Researcher: The starting design is a nanobody against a Rieske domain-containing protein from Myxococcia.

Target: MSTTTRLKIANYLDIPEGTTLPFEHPSLKRPLLLCRVDGEIYCIEDNCSHRVFPLRDGDLEGFQLRCPLHGATFDVRTGEATGFPAYRAIKTFPLHIDEDHDIFVDIETDPEPGRISIGNL

Nanobody: QVQLVESGGGLVQAGGSLRLSCAASGFTFSTAMMGWYRQAPGKEREFVAAIKGSGGRTYYADSVKGRFTISRDNAKNTVYLQMNSLKPEDTAVYYCAVWIPGGYDGGLYQIYWGQGTQVTVSS

This is the structural model for those sequences.
């Protein structure tokens, strides 16, 4: 049985415009990637759906994030694949931002020791 | 354990140049995004520049584009900010920053700051 844990992951004032910031946690099967575009913060799984490969070093142009391995592109708002060779969307994660600009994500954790689940699946 | 030590600040005439350095330790430098923020008296800390570890991509605030250059030397675990064509508006305490991936063990906040170095630009 999974439980949901709210995790503070960053302050949005500390994320430069146009950049990405990976976030890793023992309860996550794969890292998350924060993306700042036009003052807004988006959160996707840090993994290309075409080949298992991190997106953290990809080029972010507008809302399009390009995987550095084979050039697949994804819309960071929706996770949808927008450019060959990817066909499948990547997972996105809703964020909660408080009055102090702290960014939170809800993740699902496994109550059994030593087991990690991916939040918001 | 993350340590960031800034140096190179000082007093300089308008139109002059300074080079700031930030010596880093306690994390894997070559893959970490590093950067500079600044804070003038009575103002909020504002972004100046950042450089990715992988690929070396750089990012600048509009107010410093064309005048400031961020760079890194992975052999020395040091990030630099070359500041040219300085203006009185650039007067601030400059802080080195690092973004550390991960949030393990309640590491919910991934940015670390140095102590800052004062830059004063006289007219």
């Amino acid at each position: 049985m999974s439980t949901t844990t709210r995790l503070k992951i960053a302050n949005y004032l500390d994320i430069p415009e146009g950049t990405t910031l990976p976030f890793e946690h023992p309860s996550l099967k794969r890292p998350l990637l924060l993306c700042r575009v036009d003052g807004e913060i988006y959160c996707i799984e840090d993994n290309c759906s075409h080949r298992v490969f991190p997106l953290r070093d990809g080029d972010l142009e507008g809302f399009q994030l390009r995987c550095p391995l084979h050039g697949a592109t994804f819309d960071v708002r929706t996770g949808e694949a927008t450019g060959f060779p990817a066909y499948r969307a990547i997972k996105t994660f809703p964020l909660h931002i408080d009055e102090d600009h702290d960014i939170f994500v809800d993740i699902e954790t496994d109550p059994e020791p030593g087991r990690i689940s991916i939040g918001n699946l | 354990q993350v340590q960031l030590v800034e140096s190179g600040g000082g007093l300089v005439q308008a139109g002059g140049s300074l080079r700031l350095s930030c010596a880093a330790s306690g994390f894997t430098f070559s893959t970490a995004m590093m950067g500079w923020y600044r804070q003038a008296p009575g103002k909020e800390r504002e972004f100046v520049a950042a450089i990715k570890g992988s690929g070396g991509r750089t990012y600048y605030a509009d107010s410093v584009k064309g005048r400031f250059t961020i760079s890194r030397d992975n052999a020395k675990n040091t990030v630099y900010l070359q500041m040219n064509s300085l203006k009185p508006e650039d007067t601030a305490v400059y802080y080195c920053a690092v973004w550390i991936p991960g949030g393990y063990d309640g590491g919910l906040y991934q940015i670390y700051w140095g102590q800052g170095t004062q830059v004063t630009v006289s007219s």

How does it sit, numbering each chain sequentially?

Modeller: The structures and outcomes here are all computed predictions, untested by experiment. In the binder's CDR2, Lys52 hydrogen-bonds to target Thr20 and the backbones of Thr20 and Arg56. Binder Arg57 forms a salt bridge with target Asp59 and bonds to the Asp57 backbone, while binder Tyr59 lies against target Gly18 and Thr19.

CDR1 Met33 and framework Phe47 meet target Pro16. In CDR3, Trp99 covers target Pro16 and Leu21 and hydrogen-bonds to the Asp14 backbone. Binder Leu108 rests on target Lys8, and binder Ile111 on target Asp14.

Researcher: With that binder as the reference, what's the verdict on p.Lys52His/p.Tyr104Leu?

Modeller: Unfavourable, with much weaker predicted binding. The variant has no reliable placement. Histidine may be too short for lysine's hydrogen bonds, but CDR3 Tyr104, which grazes target Pro26, changes too, so the cause is uncertain.

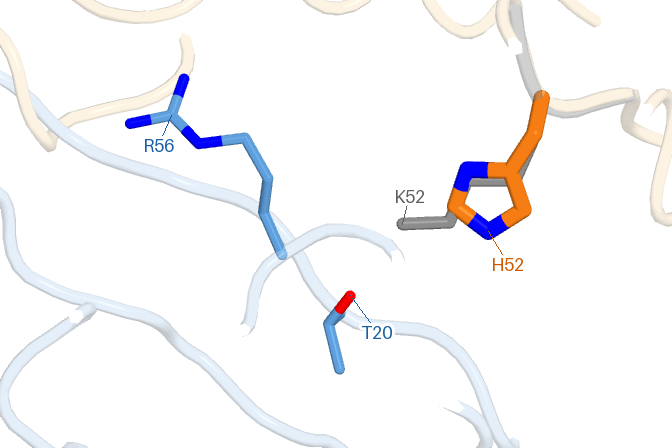
Binder p.Lys52His on the earlier pose, with the old side chain gray, the new one orange, and target Thr20 and Arg56 blue. Here and below, any dashes link polar atoms that lie close in one sampled model; the description keeps to bonds found in a majority of the models.

Researcher: Is p.Ser54His/p.Trp99Lys/p.Gly102His an improvement over the reference?

Modeller: No, it's predicted to be a large step backward, with no dependable pose. Binder Ser54 and Gly102 only brush the target, whereas Trp99 spreads its ring over target Pro16 and Leu21. Charged lysine probably suits that nonpolar patch poorly, though its effect isn't isolated.

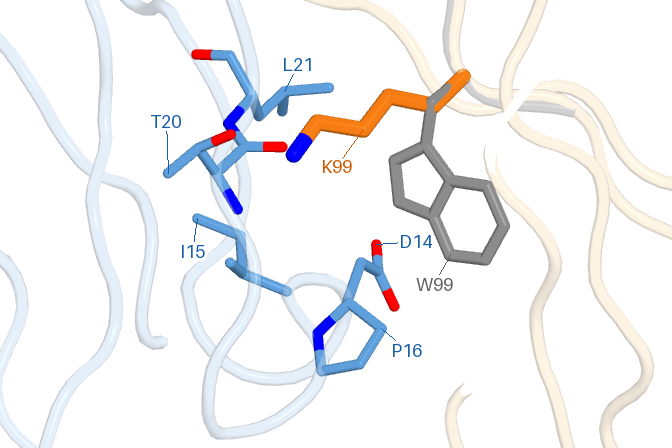
Binder p.Trp99Lys on the earlier pose, near target Asp14, Pro16 and Leu21.

Researcher: Can p.Gly103Tyr/p.Leu108Ala, in CDR3, out-bind the reference?

Modeller: Yes, by a wide predicted margin, and it becomes the reference. The pose shifts, and Ala108 touches target Ile9 as well as Lys8. Gly103 skims target Glu24, while Tyr103 has no lasting contact. The smaller alanine may let the loop settle, or tyrosine may restrict its flexibility.

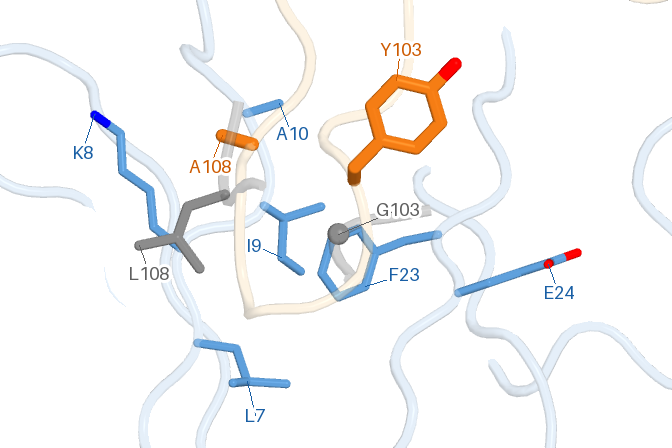
Binder p.Gly103Tyr/p.Leu108Ala with target Lys8, Ile9 and Glu24.

Researcher: Does p.Ser54Asp/p.Gly106Ser undermine what the new reference does well?

Modeller: Yes, modelled binding suffers badly. In this reference, CDR2 Ser54 hydrogen-bonds to target Asp57, and aspartate there puts negative charges side by side. In CDR3, the Gly106 backbone bond to target His25 gives way to glancing contacts. Either change could account for the loss.

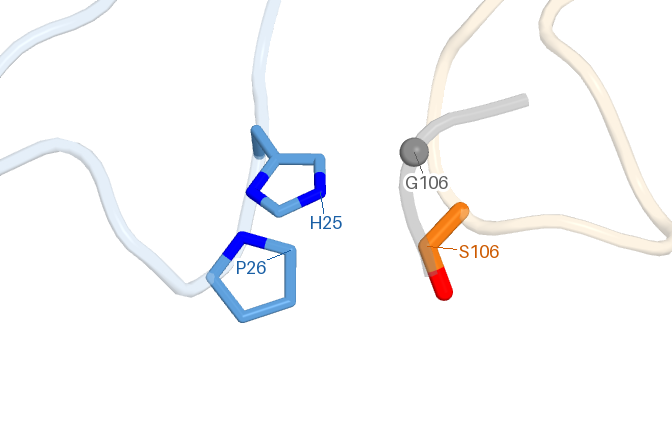
Binder p.Gly106Ser beside target His25 and Pro26.

Researcher: What's the verdict on p.Tyr59Glu/p.Asp105Glu/p.Gly107Ile?

Modeller: Strongly unfavourable for predicted binding, and no convincing pose emerges. Glutamate replaces the ring lying on target Gly18 and Thr19 with a charge, which may be costly. CDR3 Asp105 and Gly107 hardly reach the target, though branched isoleucine could distort the loop.

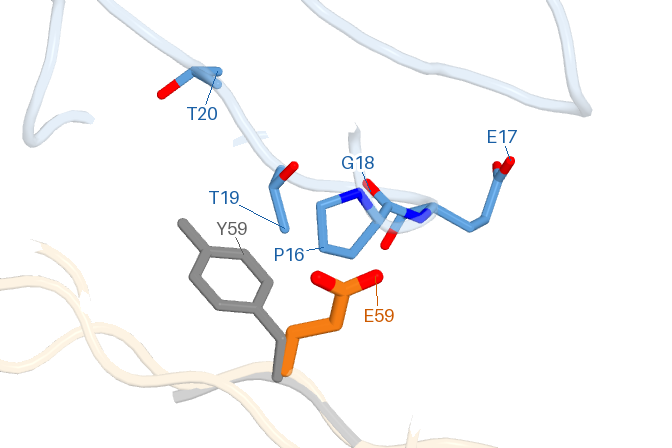
Binder p.Tyr59Glu on the earlier pose, near target Glu17, Gly18 and Thr19.

Researcher: Is p.Lys52Ile alone an improvement?

Modeller: No, predicted binding is on par, and the reference stays. Isoleucine loses the hydrogen bonds to target Thr20 and Arg56 and, in a different pose, just grazes Glu24. The new arrangement may compensate, so lysine here doesn't look indispensable.

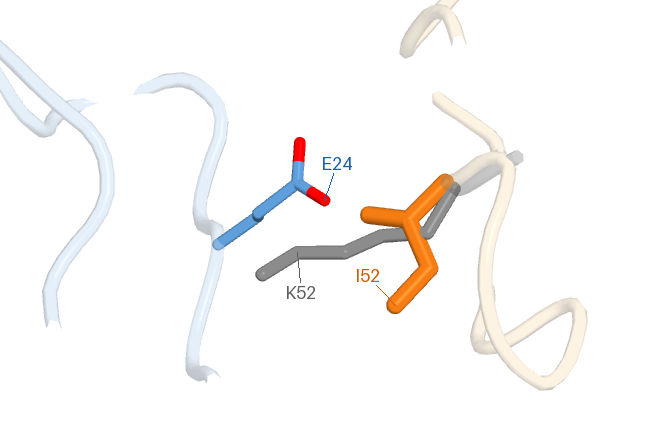
Binder p.Lys52Ile near target Glu24, with the old binder laid onto the new pose.

Researcher: Can p.Tyr59Phe/p.Tyr104Phe/p.Asp105Ala out-bind the reference?

Modeller: No, it's predicted to fall short. Phe59 keeps the packing against target Gly18 and Thr19, while the CDR3 swaps lose only faint contacts with target Pro26 and His25. Each swap removes a polar group, but the contacts don't clearly explain the decline.

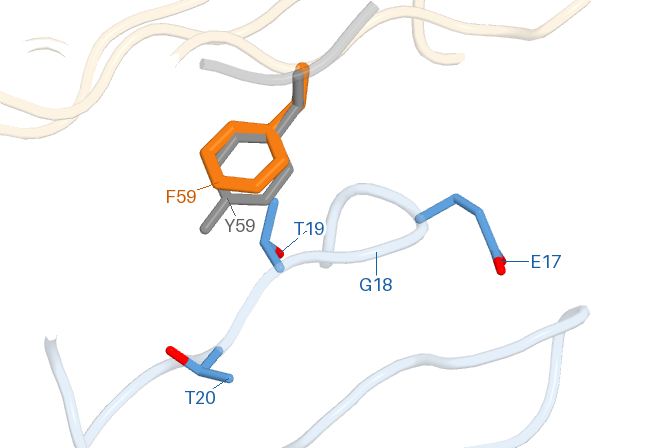
Binder p.Tyr59Phe with target Gly18 and Thr19.

Researcher: Does p.Tyr59His/p.Tyr104Val undermine the reference?

Modeller: Yes, computed binding weakens. The pose shifts, with His59 resting on target Thr19 but no longer Gly18, and Val104 losing the light touch on target Pro26. A smaller, more polar ring may cover that strand less well, although valine could contribute.

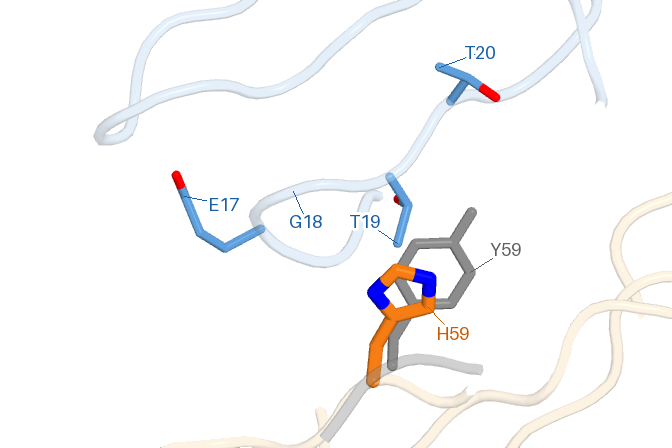
Binder p.Tyr59His with target Gly18 and Thr19.

Researcher: What's the verdict on p.Lys52Glu/p.Ile111His?

Modeller: Unfavourable: expected binding is far weaker, with no trustworthy pose. Glutamate can't donate lysine's hydrogen bonds and brings negative charge toward the region around target Asp57. Histidine may also disturb the packing on target Asp14, so both are suspects.

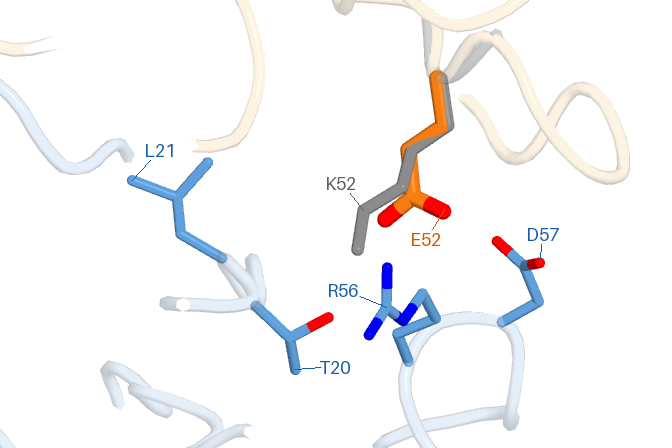
Binder p.Lys52Glu on the earlier pose, near target Thr20, Arg56 and Asp57.

Researcher: Is p.Arg57Gly an improvement?

Modeller: No, it's a big step backward in the prediction. Arginine lies against target Asp59 and pairs with its charge. Glycine holds no stable contact, and the pose shifts. Lost packing or a looser CDR2 could be responsible.

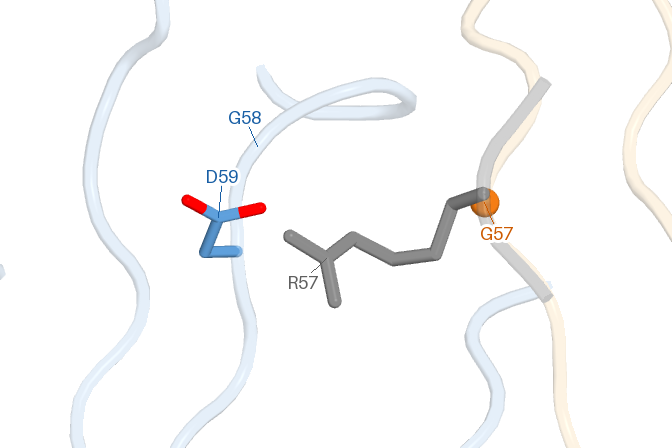
Binder p.Arg57Gly beside target Gly58 and Asp59.

Researcher: Can p.Arg57Pro out-bind the reference?

Modeller: Yes, it's predicted to, and it becomes the reference. Proline gives up the salt bridge to target Asp59 and nestles against target Asp57. Since glycine loses that bridge too, the difference probably lies in proline's packing or its rigid backbone.

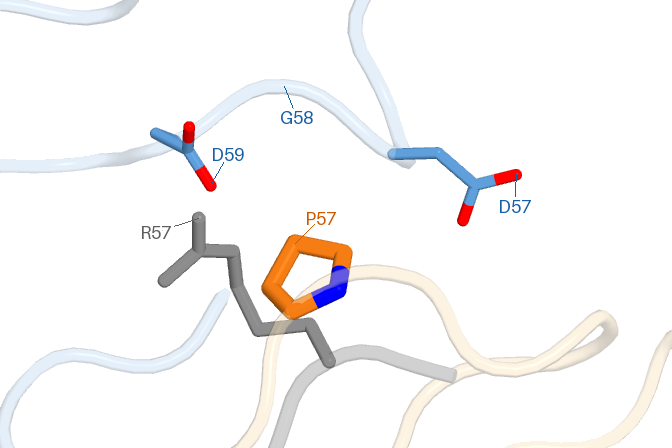
Binder p.Arg57Pro beside target Asp57, Gly58 and Asp59.

Researcher: Does p.Pro101Ile/p.Ala108Phe/p.Ile111Lys, all in CDR3, undermine that reference?

Modeller: No, it builds on it with better predicted binding, and these swaps carry forward. Ile101 reaches target Phe23, where proline has no settled contact. Phe108 keeps alanine's partners, target Lys8 and Ile9, with a larger surface to offer. Lys111 retains the packing on target Asp14 and adds a salt bridge. Each is plausible, but their shares can't be separated here.

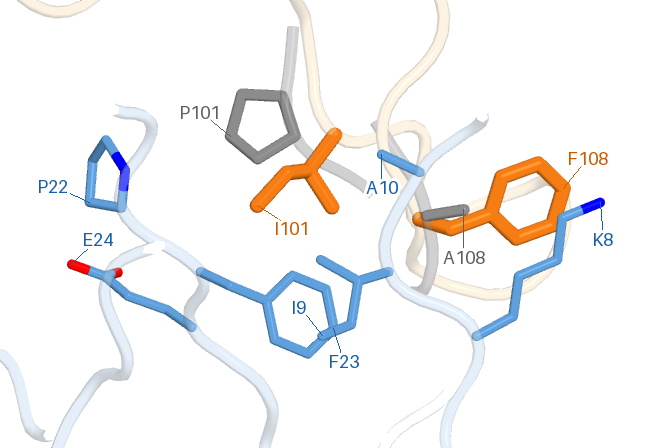
Binder p.Pro101Ile/p.Ala108Phe with target Lys8, Ile9 and Phe23.

Researcher: What's the verdict on p.Lys111Tyr?

Modeller: Unfavourable, with a steep fall in modelled binding. Tyrosine still touches target Asp14 but can't pair with its charge. Elsewhere, binder Ile101 gains contact with target Glu24, and binder Tyr109 loses target Ala10. This lone swap suggests lysine matters, probably through its salt bridge.

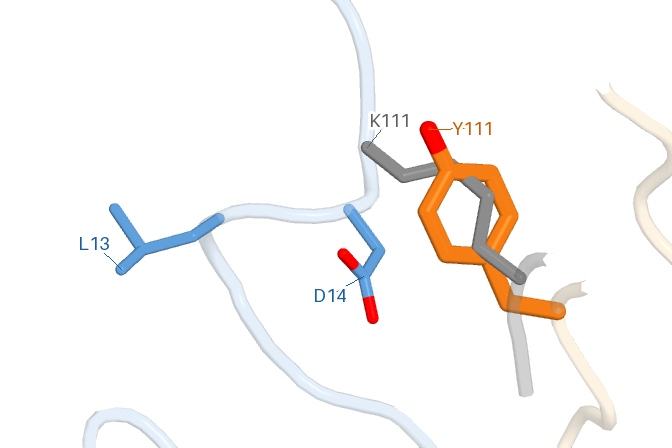
Binder p.Lys111Tyr beside target Leu13 and Asp14.

Researcher: Is p.Ile101Pro/p.Phe108Leu an improvement?

Modeller: No, it's predicted to be much worse. Pro101 loses target Phe23, and Leu108 keeps target Lys8 but trades Ile9 for Ala10. Binder Tyr103 picks up target Glu24, apparently without making up the difference. Lost hydrophobic packing at either swapped position is a likely cause.

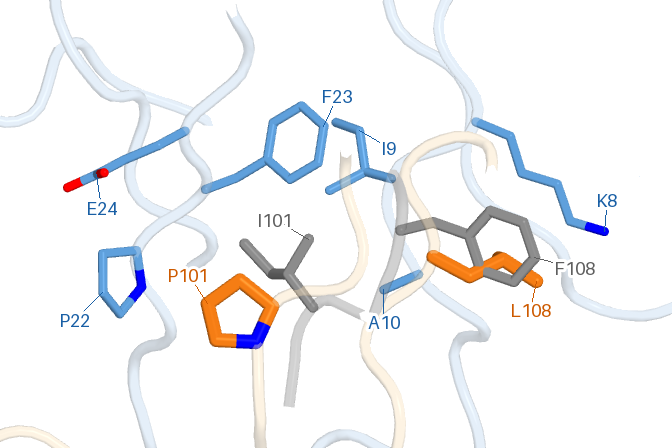
Binder p.Ile101Pro/p.Phe108Leu with target Lys8, Ile9, Ala10 and Phe23.

Researcher: Can p.Tyr103Thr/p.Phe108Thr out-bind the reference?

Modeller: No, its computed binding falls short. Thr108 still meets target Lys8 and Ile9 and even adds a hydrogen bond to the Lys8 backbone. Neither residue at binder position 103 holds a contact. The new bond may not repay the lost ring, or Tyr103 may support the loop's shape.

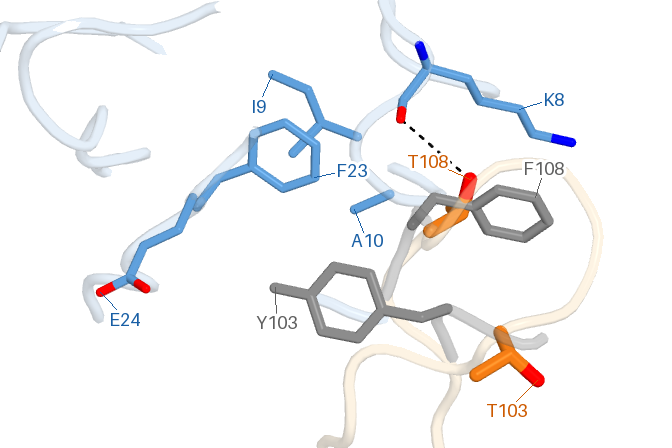
Binder p.Tyr103Thr/p.Phe108Thr with target Lys8, Ile9 and Glu24.

Researcher: Does p.Gly102Asn/p.Phe108Tyr/p.Lys111Pro undermine the reference?

Modeller: Yes, severely, according to the prediction. Binder position 102 stays without a firm contact, and Tyr108 keeps target Lys8 and Ile9. Pro111 touches target Asp14 without the salt bridge, echoing the tyrosine swap there, though changing glycine and adding proline could also reshape CDR3.

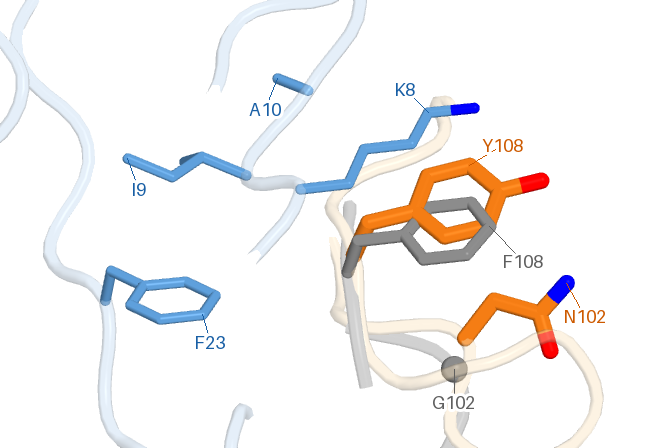
Binder p.Gly102Asn/p.Phe108Tyr with target Lys8, Ile9 and Phe23.

Researcher: Which design comes out best overall?

Modeller: The one carrying p.Arg57Pro/p.Pro101Ile/p.Gly103Tyr/p.Leu108Phe/p.Ile111Lys. It's predicted to bind far better than the start, with a confidently modelled interface.

Its sequence: QVQLVESGGGLVQAGGSLRLSCAASGFTFSTAMMGWYRQAPGKEREFVAAIKGSGGPTYYADSVKGRFTISRDNAKNTVYLQMNSLKPEDTAVYYCAVWIIGYYDGGFYQKYWGQGTQVTVSS

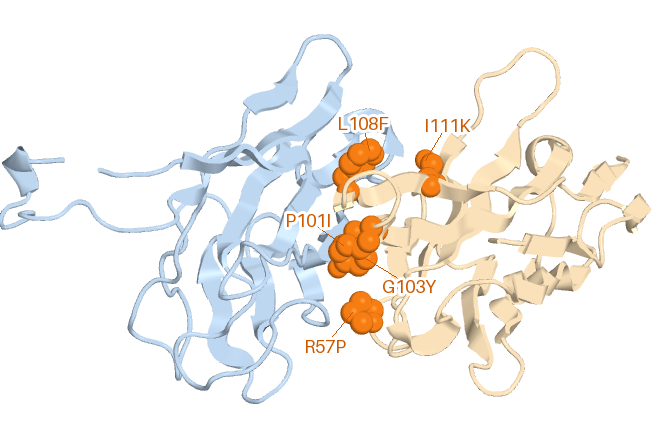
The final complex, with the target pale blue, the binder pale orange, and side chains that differ from the start as orange spheres.

Researcher: What does this target want from a binder?

Modeller: The predictions favour a largely nonpolar CDR3 face with a well-placed positive charge, Lys111 against target Asp14. Binder Trp99 covers target Pro16 and Leu21, binder Ile101 meets target Phe23, and binder Phe108 lies along target Lys8 and Ile9, although none of those three is varied alone. Binder Tyr109 hydrogen-bonds to the backbone of target Ile9 and Pro22, while binder Met33 and Phe47 rest on target Leu21 and Pro16, respectively. Alternatives to these remain unexplored.

In CDR2, they favour a small hydrogen-bonding Ser54 and a rigid Pro57 beside target Asp57, plus Tyr59's ring over target Gly18 and Thr19. Binder Lys52 donates hydrogen bonds to target Thr20 and Arg56, though isoleucine ties in another pose.

The clearest things to avoid in the binder are glycine at 57 and giving up the charge at 111. Variants with acidic residues at 52, 54 or 59, or lysine at 99, also fare badly in the predictions, though always alongside other swaps.